Editing an antibody against a PadR family protein

The starting design is an antibody Fv that sits, mainly through its heavy-chain loops, across the strands and neighbouring helices of its target, a transcription regulator PadR N-terminal domain-containing protein. All structures and binding outcomes here are computed predictions, not measurements.

Target sequence: MEDKLLRKLFLGFIQIHILHHAKEHPIFGAWMLEELREHGYTISPGTLYPILHSMENDGLLNKEDRNVAGKIRKYYTATEKGQDVLVEARKKAYELFKEIKD

Starting design: VH: EVQLVQSGAEVKKPGESLKISCKGSGYKFTFYFIGWVRQMPGKGLEWMGYIFPNSGKTRYSEKFKVQVTISADKSISTAYLQWSSLKASDTAMYYCARALFIPKGNIVFDVWGQGTLVTVSS VL: DIVMTQTPLSLSVTPGQPASISCRSSQSLQNSNGDTFLHWYLQKPGQSPQLLIYEASNRDSGVPDRFSGSGSGTDFTLKISRVEAEDVGVYYCMQSRHFPYTFGQGTKVEIK

A model of the two together, with the target as the first chain:
């Protein structure tokens, strides 16, 4: 049974993961699902894809549709705003980790 | 209509600096890596490194890490390859190439520039 | 670094006949999901390289169907079912599985 606090925190952590990877290379939904599962997150497409859309609407991601091997996929990259948010998020995450470790 | 257009051929002397360019057009420049590939006269292809212009992140083959600098100016859709001090052994053809991040996280170079010949002789 | 070994290094073919080029890597080019990180390029005389085959067997857009790729693990093959004059040039395999990315030495294809 998922705790409400943990769910909110993990959705926030997932958004930081998204910004990090979208800064490093273009991402798409299926790729990000697999990446998050490798980090121990259990997330459905029904949860992840609206997050990507919301982050684009908030100006954190740019989107480009591509046709690769006959399939159209939505590719995302981090905007300048998204990269600035990532810098602040890293700073706060590091400060939090330092305070609560032990 | 996707194109990479490189700067023209260069004839240089050892010890001189050089910056060559690769301008992308017909696509969203910040959505693709740009890689640089060297081809020495009569030889095969050597991958040198890449940049992701969106963030400016670079990665180099260890062989080239201290020899060149890769950079980009995303406001003009242009990537650069730069030497601070050329050697005769830098004589080669240099290609830029756009890297496509395809499904499964694979990277392939799908569009190539026309090449820039750099000749370094005493 | 991953060593990519092509054979033969040079190939002289009568027009209309098949050609086959082998590429062997020093380590597997597949991940645990079976995805394959092997690609083929052609450099025609006086031209830039161009992508032919990606992920071992997928033809790039506009590449004629006489080109086909196959293989897995460490052993890969590019085949041309009927060589035409426009197919002359140097063929390179490239791996993108392990950093740094590396090319084979190239196989020069000529018409007899």
């Amino acid at each position: 049974m998922e705790d409400k606090l943990l769910r909110k925190l993990f959705l926030g952590f997932i958004q930081i993961h998204i910004l990090h990877h979208a800064k490093e290379h273009p991402i798409f939904g299926a790729w990000m699902l697999e990446e998050l599962r490798e980090h121990g997150y259990t997330i459905s497409p029904g949860t992840l894809y609206p997050i990507l859309h919301s982050m684009e609407n908030d100006g954190l991601l740019n989107k480009e549709d591509r046709n690769v091997a006959g399939k159209i996929r939505k590719y995302y990259t981090a905007t300048e705003k998204g990269q600035d948010v990532l810098v602040e998020a890293r700073k706060k995450a590091y400060e939090l980790f330092k305070e609560i470790k032990d | 209509e996707v194109q990479l257009v490189q700067s023209g051929a260069e004839v240089k002397k050892p010890g001189e600096s050089l910056k060559i360019s690769c301008k992308g057009s017909g696509y969203k420049f910040t959505f693709y890596f740009i890689g640089w590939v060297r081809q020495m006269p009569g030889k095969g292809l050597e991958w040198m490194g890449y940049i992701f212009p969106n963030s400016g992140k670079t990665r180099y083959s260890e062989k080239f890490k201290v020899q060149v600098t890769i950079s980009a100016d995303k406001s003009i859709s242009t990537a650069y390859l730069q030497w601070s001090s050329l050697k005769a052994s830098d004589t080669a053809m240099y290609y830029c190439a756009r890297a496509l991040f395809i499904p499964k996280g694979n990277i392939v170079f799908d569009v190539w520039g026309q090449g820039t010949l750099v000749t370094v002789s005493s | 670094d991953i060593v990519m070994t092509q054979t033969p290094l040079s190939l002289s073919v009568t027009p209309g006949q098949p050609a086959s080029i082998s590429c062997r890597s020093s380590q597997s080019l597949q991940n645990s999901n079976g995805d394959t990180f092997l690609h083929w390029y052609l450099q025609k005389p006086g031209q830039s390289p161009q992508l032919l085959i990606y992920e071992a067997s997928n033809r790039d857009s506009g590449v004629p169907d006489r080109f086909s790729g196959s293989g897995s693990g460490t052993d890969f093959t590019l085949k041309i079912s009927r060589v035409e004059a426009e197919d002359v040039g140097v063929y390179y395999c490239m791996q993108s599985r392990h950093f740094p990315y590396t090319f084979g030495q190239g196989t020069k294809v000529e018409i007899k």

Antibody residues carry H: for the heavy chain or L: for the light chain, and target residues have no prefix. Numbering runs sequentially along each chain, not by an antibody scheme.

In CDR-H1, H:Phe31 lies across the target's strands, while H:Tyr32 hydrogen bonds to Glu64 and Arg66. H:Phe33, H:Phe52 and H:Phe101 gather around the loop bearing His25 and Pro26. Salt bridges join H:Lys57 to Glu24 and the framework residue H:Lys74 to Glu80. This is the first working design, and it is replaced whenever a new design scores above it.

What happens on changing H:Phe31 to His and H:Ser55 to Thr?

Prediction: The pair is strongly damaging and is dropped. H:Phe31 covers Asn62, Lys63, Glu64, Tyr76 and Thr77, and H:Ser55 in CDR-H2 hydrogen bonds to the Lys23 backbone. The edited antibody cannot be placed reliably. A smaller, more polar histidine may cover the strands poorly, but neither edit is tested alone.

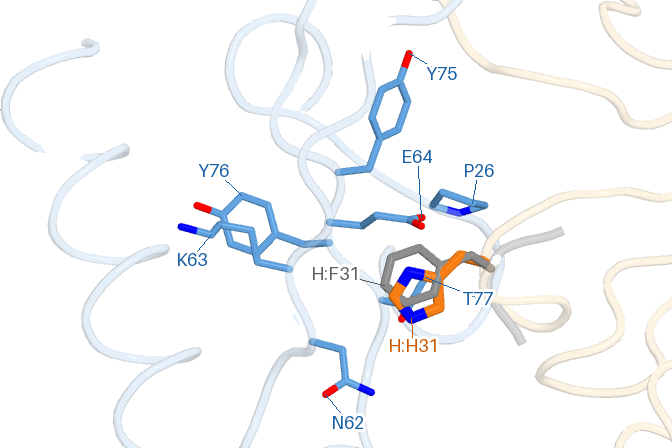
H:Phe31 to His near Glu64, Tyr76 and Thr77, with the old side chain gray, the new one orange and target residues blue. The close-ups each come from a single predicted structure, whose polar contacts are dashed; a bond that most other predictions lack is treated as absent in the text.

How does the design fare with H:Asn54 to Val and H:Lys104 to Arg?

Prediction: The edits are tolerated, scoring about level with the working design, which stays. In CDR-H2, valine trades a hydrogen bond to the Ala78 backbone for packing against Lys23, Thr77 and Ala78, perhaps an even exchange. In CDR-H3, the arginine only grazes the target near Trp31, much as lysine does.

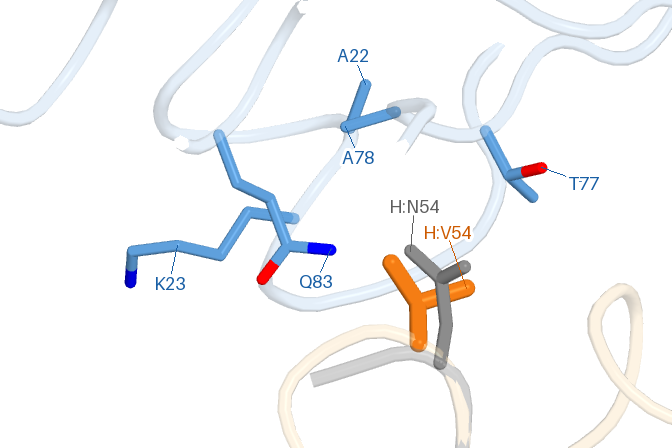
H:Asn54 to Val, with Lys23, Thr77, Ala78 and Gln83.

What follows from H:Ile102 to Ala together with L:Asn33 to Lys?

Prediction: This design scores above the working design, and both edits carry forward. In CDR-L1, asparagine hardly reaches Glu34, whereas the longer, positive lysine forms a salt bridge with it. Position H:102 in CDR-H3 makes only glancing contact either way. The charge pair is a plausible explanation, though the alanine may contribute.

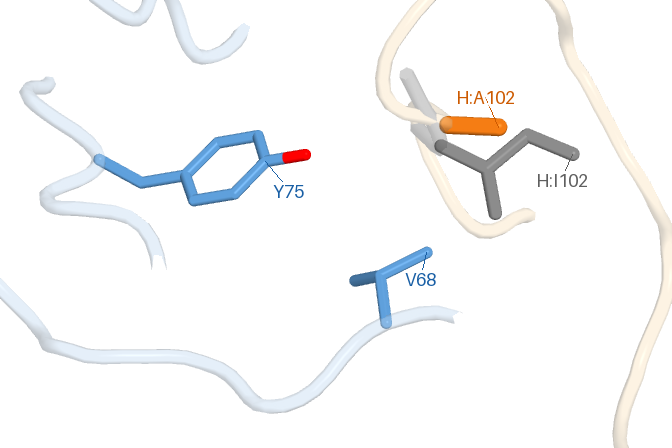
H:Ile102 to Ala beside Val68 and Tyr75.

What is the effect of H:Tyr32 to Gln and H:Phe52 to Met?

Prediction: The design scores far below the working design and is set aside. H:Tyr32 rests against Arg66, and H:Phe52 in CDR-H2 spans Lys23 through Pro26. No dependable pose emerges after the edits. Flexible chains may be poor substitutes for flat, rigid rings at either site or both.

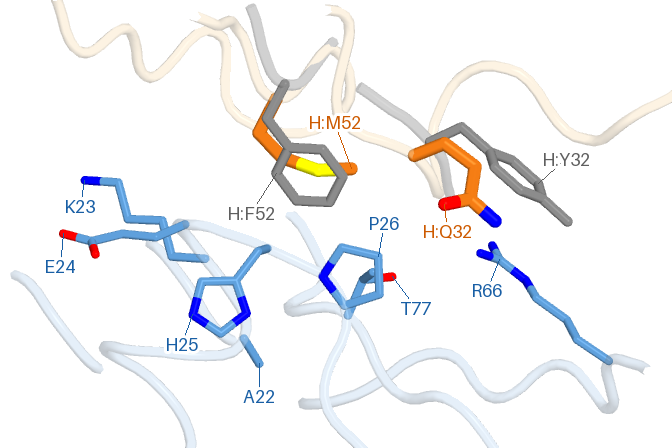
H:Phe52 to Met and H:Tyr32 to Gln, with Lys23, His25, Pro26 and Arg66.

Where does a design with H:Phe101 to Leu and L:Lys33 to Asn stand?

Prediction: It scores below the working design, so neither edit stays. In CDR-H3, H:Phe101 touches His25, Pro26, Phe28 and Trp31. Leucine keeps the backbone hydrogen bond to Tyr75 but packs only against Pro26. Restoring the light-chain asparagine also removes the Glu34 salt bridge, and either loss could matter.

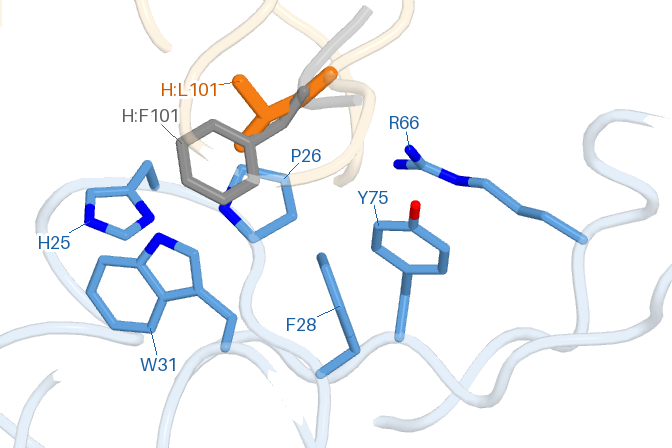
H:Phe101 to Leu among His25, Pro26, Phe28, Trp31 and Tyr75.

What does H:Leu100 to Trp do on its own?

Prediction: The edit is advantageous and joins the working design. At this CDR-H3 position, leucine merely brushes Arg66, while tryptophan lies against both Arg66 and Val68. Its broad ring probably suits arginine's flat, charged end and valine's nonpolar surface. The surroundings also shift: Arg66 gains a salt bridge with H:Asp110, comes near the like-charged H:Arg98, and loses its packing with H:Tyr32 and its hydrogen bond to the H:Phe31 backbone.

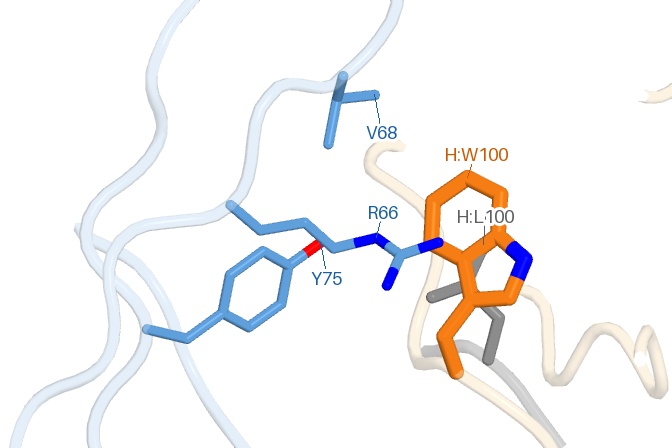
H:Leu100 to Trp, with Arg66, Val68 and Tyr75.

How do H:Phe52 to Ala and H:Phe101 to Met affect the design?

Prediction: Together they are severely damaging and are discarded. Alanine gives up the ring's packing along Lys23 through Pro26 and on Thr77, and H:Ser55 loses its hydrogen bond to Lys23. Methionine still reaches His25, Phe28 and Trp31. The contacts suggest the gap at H:52 costs more, without proving it.

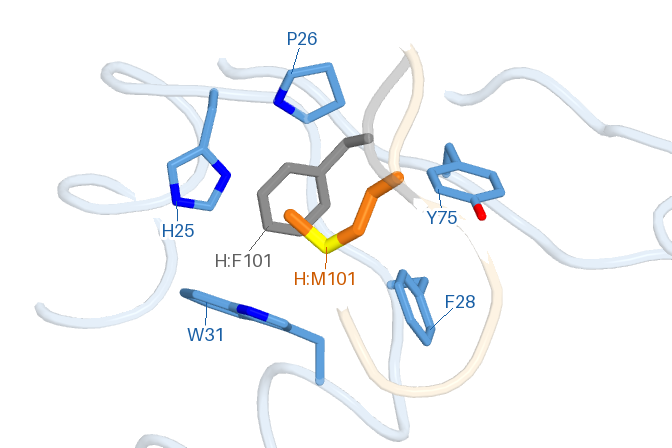
H:Phe101 to Met near His25, Phe28 and Trp31.

What comes of H:Lys57 to Asn with H:Phe101 to Trp?

Prediction: The combination is tolerated, with no clear change, and the working design stands. In CDR-H2, asparagine replaces the Glu24 salt bridge with a hydrogen bond. Tryptophan retains packing on His25, Pro26 and Trp31 and the backbone bond to Tyr75. Each replacement seems to preserve much of its predecessor's role.

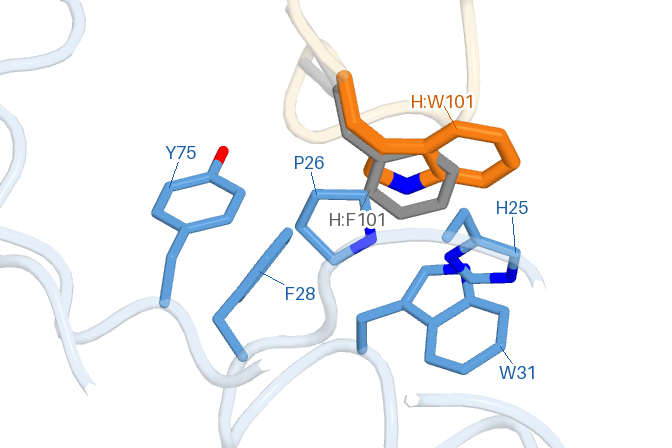
H:Phe101 to Trp, with His25, Pro26, Trp31 and Tyr75.

What if the edits are H:Phe52 to Tyr and H:Asn54 to Asp?

Prediction: This design scores far below the working design, has no trustworthy pose and is not kept. Tyrosine adds a hydroxyl to a ring already fitted against Lys23 through Pro26. Aspartate adds negative charge and, unlike asparagine, cannot donate a side-chain hydrogen bond to the Ala78 backbone. Crowding or an unsatisfied polar group could be responsible.

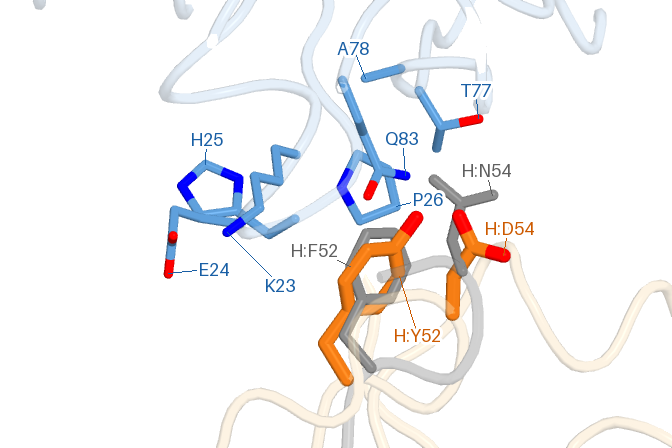
H:Phe52 to Tyr and H:Asn54 to Asp, with Lys23, His25, Thr77 and Ala78.

How does the design respond to H:Phe33 to Tyr and H:Asp110 to Ser?

Prediction: The edits are strongly damaging and are left behind. In CDR-H1, tyrosine keeps phenylalanine's contact with His25 but loses Pro26. In CDR-H3, serine removes the salt bridge to Arg66. H:Phe31 and H:Tyr32 regain contacts with that arginine, apparently too little to compensate.

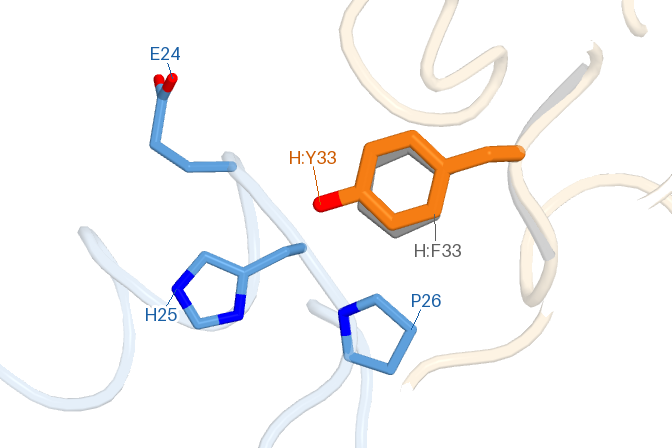
H:Phe33 to Tyr beside Glu24, His25 and Pro26.

What results from H:Phe33 to Val and H:Ser55 to Ala?

Prediction: The result scores far below the working design, which is retained. Valine makes no lasting contact where the ring meets His25 and Pro26. Alanine still touches Lys23 but has no hydroxyl to bond with its backbone. H:Phe31 and H:Tyr32 also lose some strand contacts, suggesting a wider loosening of CDR-H1.

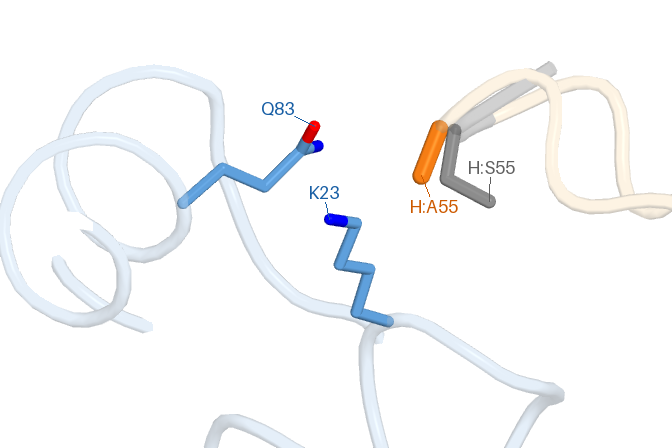
H:Ser55 to Ala, with Lys23 and Gln83.

What happens with H:Phe101 to Asn alone?

Prediction: This single edit is highly damaging and is rejected. Asparagine hydrogen bonds to the Pro26 backbone but forfeits the packing on His25, Pro26, Phe28, Trp31 and Tyr75, along with the backbone bond to Tyr75. This ring-rich patch appears to need nonpolar coverage that a small amide cannot supply.

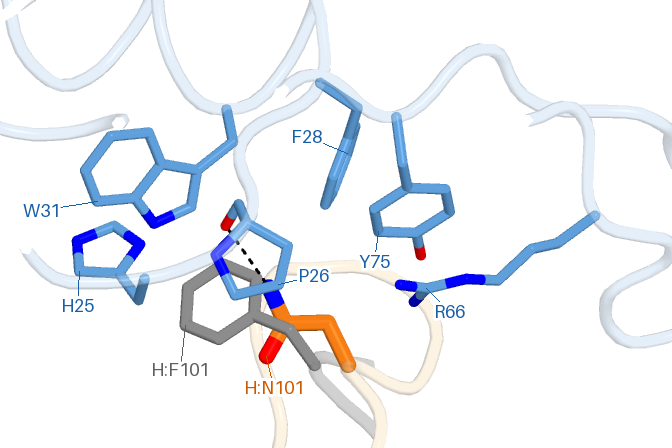
H:Phe101 to Asn among His25, Pro26, Phe28, Trp31 and Tyr75.

How do H:Trp100 to Phe and H:Phe101 to Leu compare with the working design?

Prediction: They score below it and are not adopted. At H:100, the smaller ring holds Arg66 but no longer packs against Val68. Leucine keeps the backbone bond to Tyr75, with its packing reduced to Phe28. Thinner coverage at these adjacent positions is a likely cause.

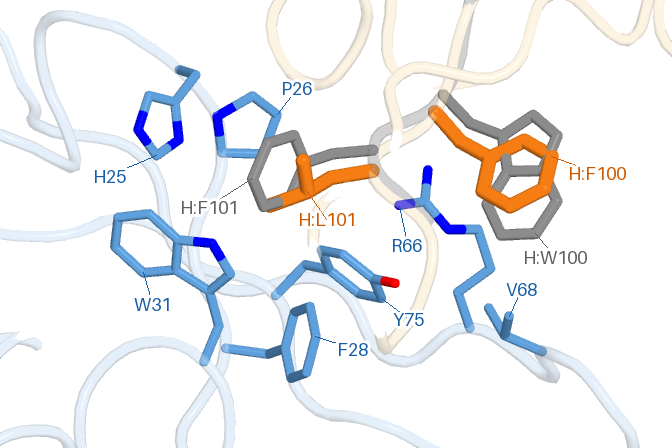
H:Phe101 to Leu and H:Trp100 to Phe, with Phe28, Arg66, Val68 and Tyr75.

What about H:Phe31 to Met with H:Trp100 to Phe?

Prediction: This pairing is damaging, so the working design is unchanged. Methionine retains Glu64 and Tyr75 through Thr77 and gains a backbone bond to Arg66, but lets go of Asn62 and Lys63. H:Phe100 only skims Arg66 and Val68. Both edits reduce packing, and their shares cannot be separated.

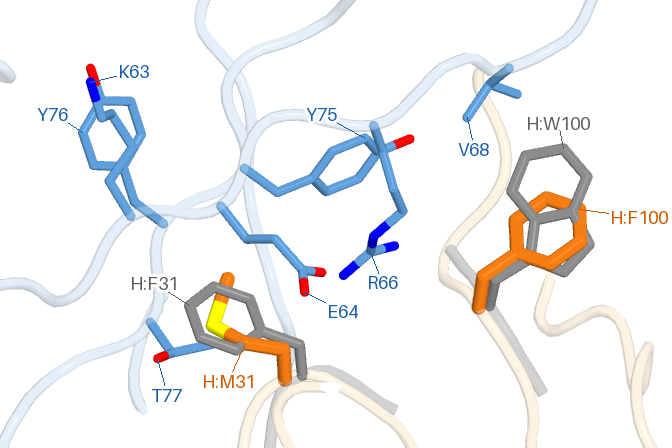
H:Phe31 to Met and H:Trp100 to Phe, with Lys63, Glu64, Arg66 and Val68.

What is the outcome of H:Phe52 to Ile and H:Asn54 to Glu?

Prediction: The design scores far below the working design and is dropped. A branched chain replaces the ring against Lys23 through Pro26, and a longer, acidic chain replaces the amide bonded to Ala78. The new placement is too uncertain to interpret, so poor shape and unsuitable charge both remain possible.

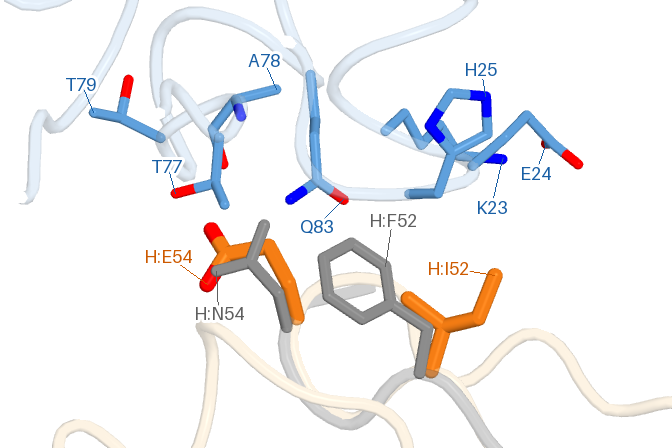
H:Phe52 to Ile and H:Asn54 to Glu, overlaid on the earlier design's pose near Lys23, Glu24, Thr77 and Ala78.

Where do H:Lys28 to Thr and H:Pro103 to Ser leave the design?

Prediction: The pair is advantageous and enters the working design. In CDR-H1, threonine hydrogen bonds to Glu64, which lysine simply leans against. In CDR-H3, serine gives up proline's packing on Val68 and Arg73 and scarcely meets Trp31. However, the H:Ala102 backbone now bonds to Arg73, and H:Lys104 rests on Trp31 and forms a salt bridge with Glu35. Removing proline's constraint may let the loop resettle, though neither edit can take sole credit.

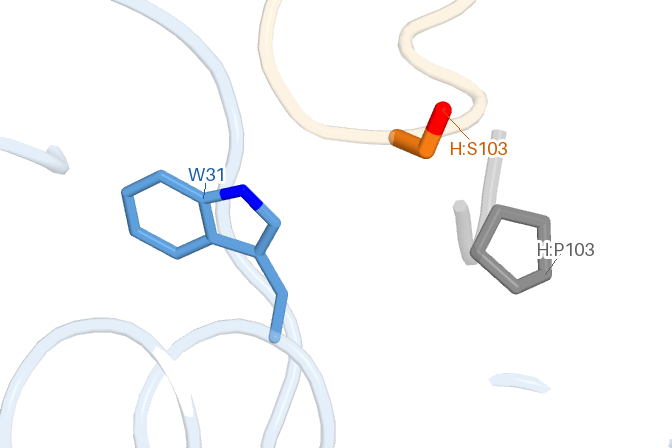
H:Pro103 to Ser near Trp31, with the old binder overlaid on the new pose.

What do H:Ser55 to Thr and H:Phe101 to Ile do together?

Prediction: This design scores above the working design and replaces it. Threonine preserves serine's packing and hydrogen bond at Lys23, which hints that histidine is the greater problem in the earlier design containing H:Thr55. Isoleucine keeps His25 and Pro26 but loses packing on Phe28, Trp31 and Tyr75, while its backbone bonds to Arg73 as well as Tyr75. H:Phe52 also regains contact with Thr77. Better seating may outweigh the lost packing, but the contacts do not fully explain the gain.

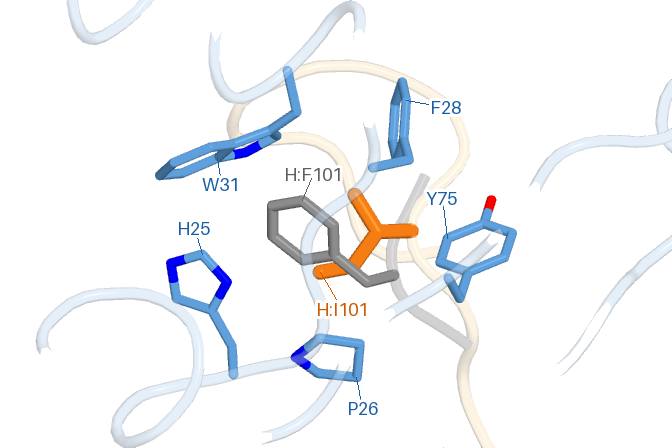
H:Phe101 to Ile, with His25, Pro26, Phe28, Trp31 and Tyr75.

This last design is the best overall, scoring far above the start with a confidently predicted interface. It carries H:Lys28 to Thr, H:Ser55 to Thr, H:Leu100 to Trp, H:Phe101 to Ile, H:Ile102 to Ala, H:Pro103 to Ser and L:Asn33 to Lys.

Final design: VH: EVQLVQSGAEVKKPGESLKISCKGSGYTFTFYFIGWVRQMPGKGLEWMGYIFPNTGKTRYSEKFKVQVTISADKSISTAYLQWSSLKASDTAMYYCARAWIASKGNIVFDVWGQGTLVTVSS VL: DIVMTQTPLSLSVTPGQPASISCRSSQSLQNSKGDTFLHWYLQKPGQSPQLLIYEASNRDSGVPDRFSGSGSGTDFTLKISRVEAEDVGVYYCMQSRHFPYTFGQGTKVEIK

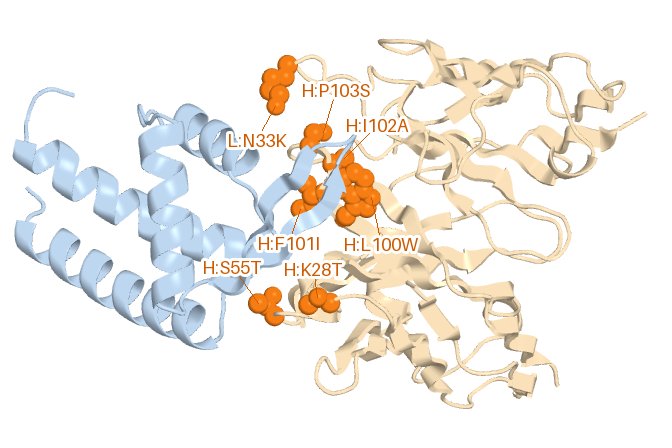
The whole final complex, with the target pale blue, the binder pale orange and side chains that differ from the start as orange spheres.

For this target, the predictions favor a nonpolar centre: phenylalanines at H:33 and H:52 around His25 and Pro26, another at H:31 across the strands, and tryptophan at H:100 over Arg66 and Val68. Position H:101 appears to need a hydrophobic side chain, though not necessarily a ring. Isoleucine serves there in a loop that also carries H:Ala102 and H:Ser103, with backbone bonds to Arg73 and Tyr75.

Around that centre, they favor hydroxyl groups at H:28 and H:32 for Glu64 and at H:55 for the Lys23 backbone, with a neutral residue at H:54. Complementary charges complete the modelled interface: L:Lys33 meets Glu34, H:Lys104 meets Glu35 and Glu38, and H:Asp110 meets Arg66.

The clearest thing to avoid is a small polar residue such as asparagine at H:101. On the less direct evidence of paired edits, the predictions also disfavor replacing the rings at H:31, H:32, H:33 or H:52, shrinking H:Trp100, putting leucine at H:101, or placing an acid at H:54.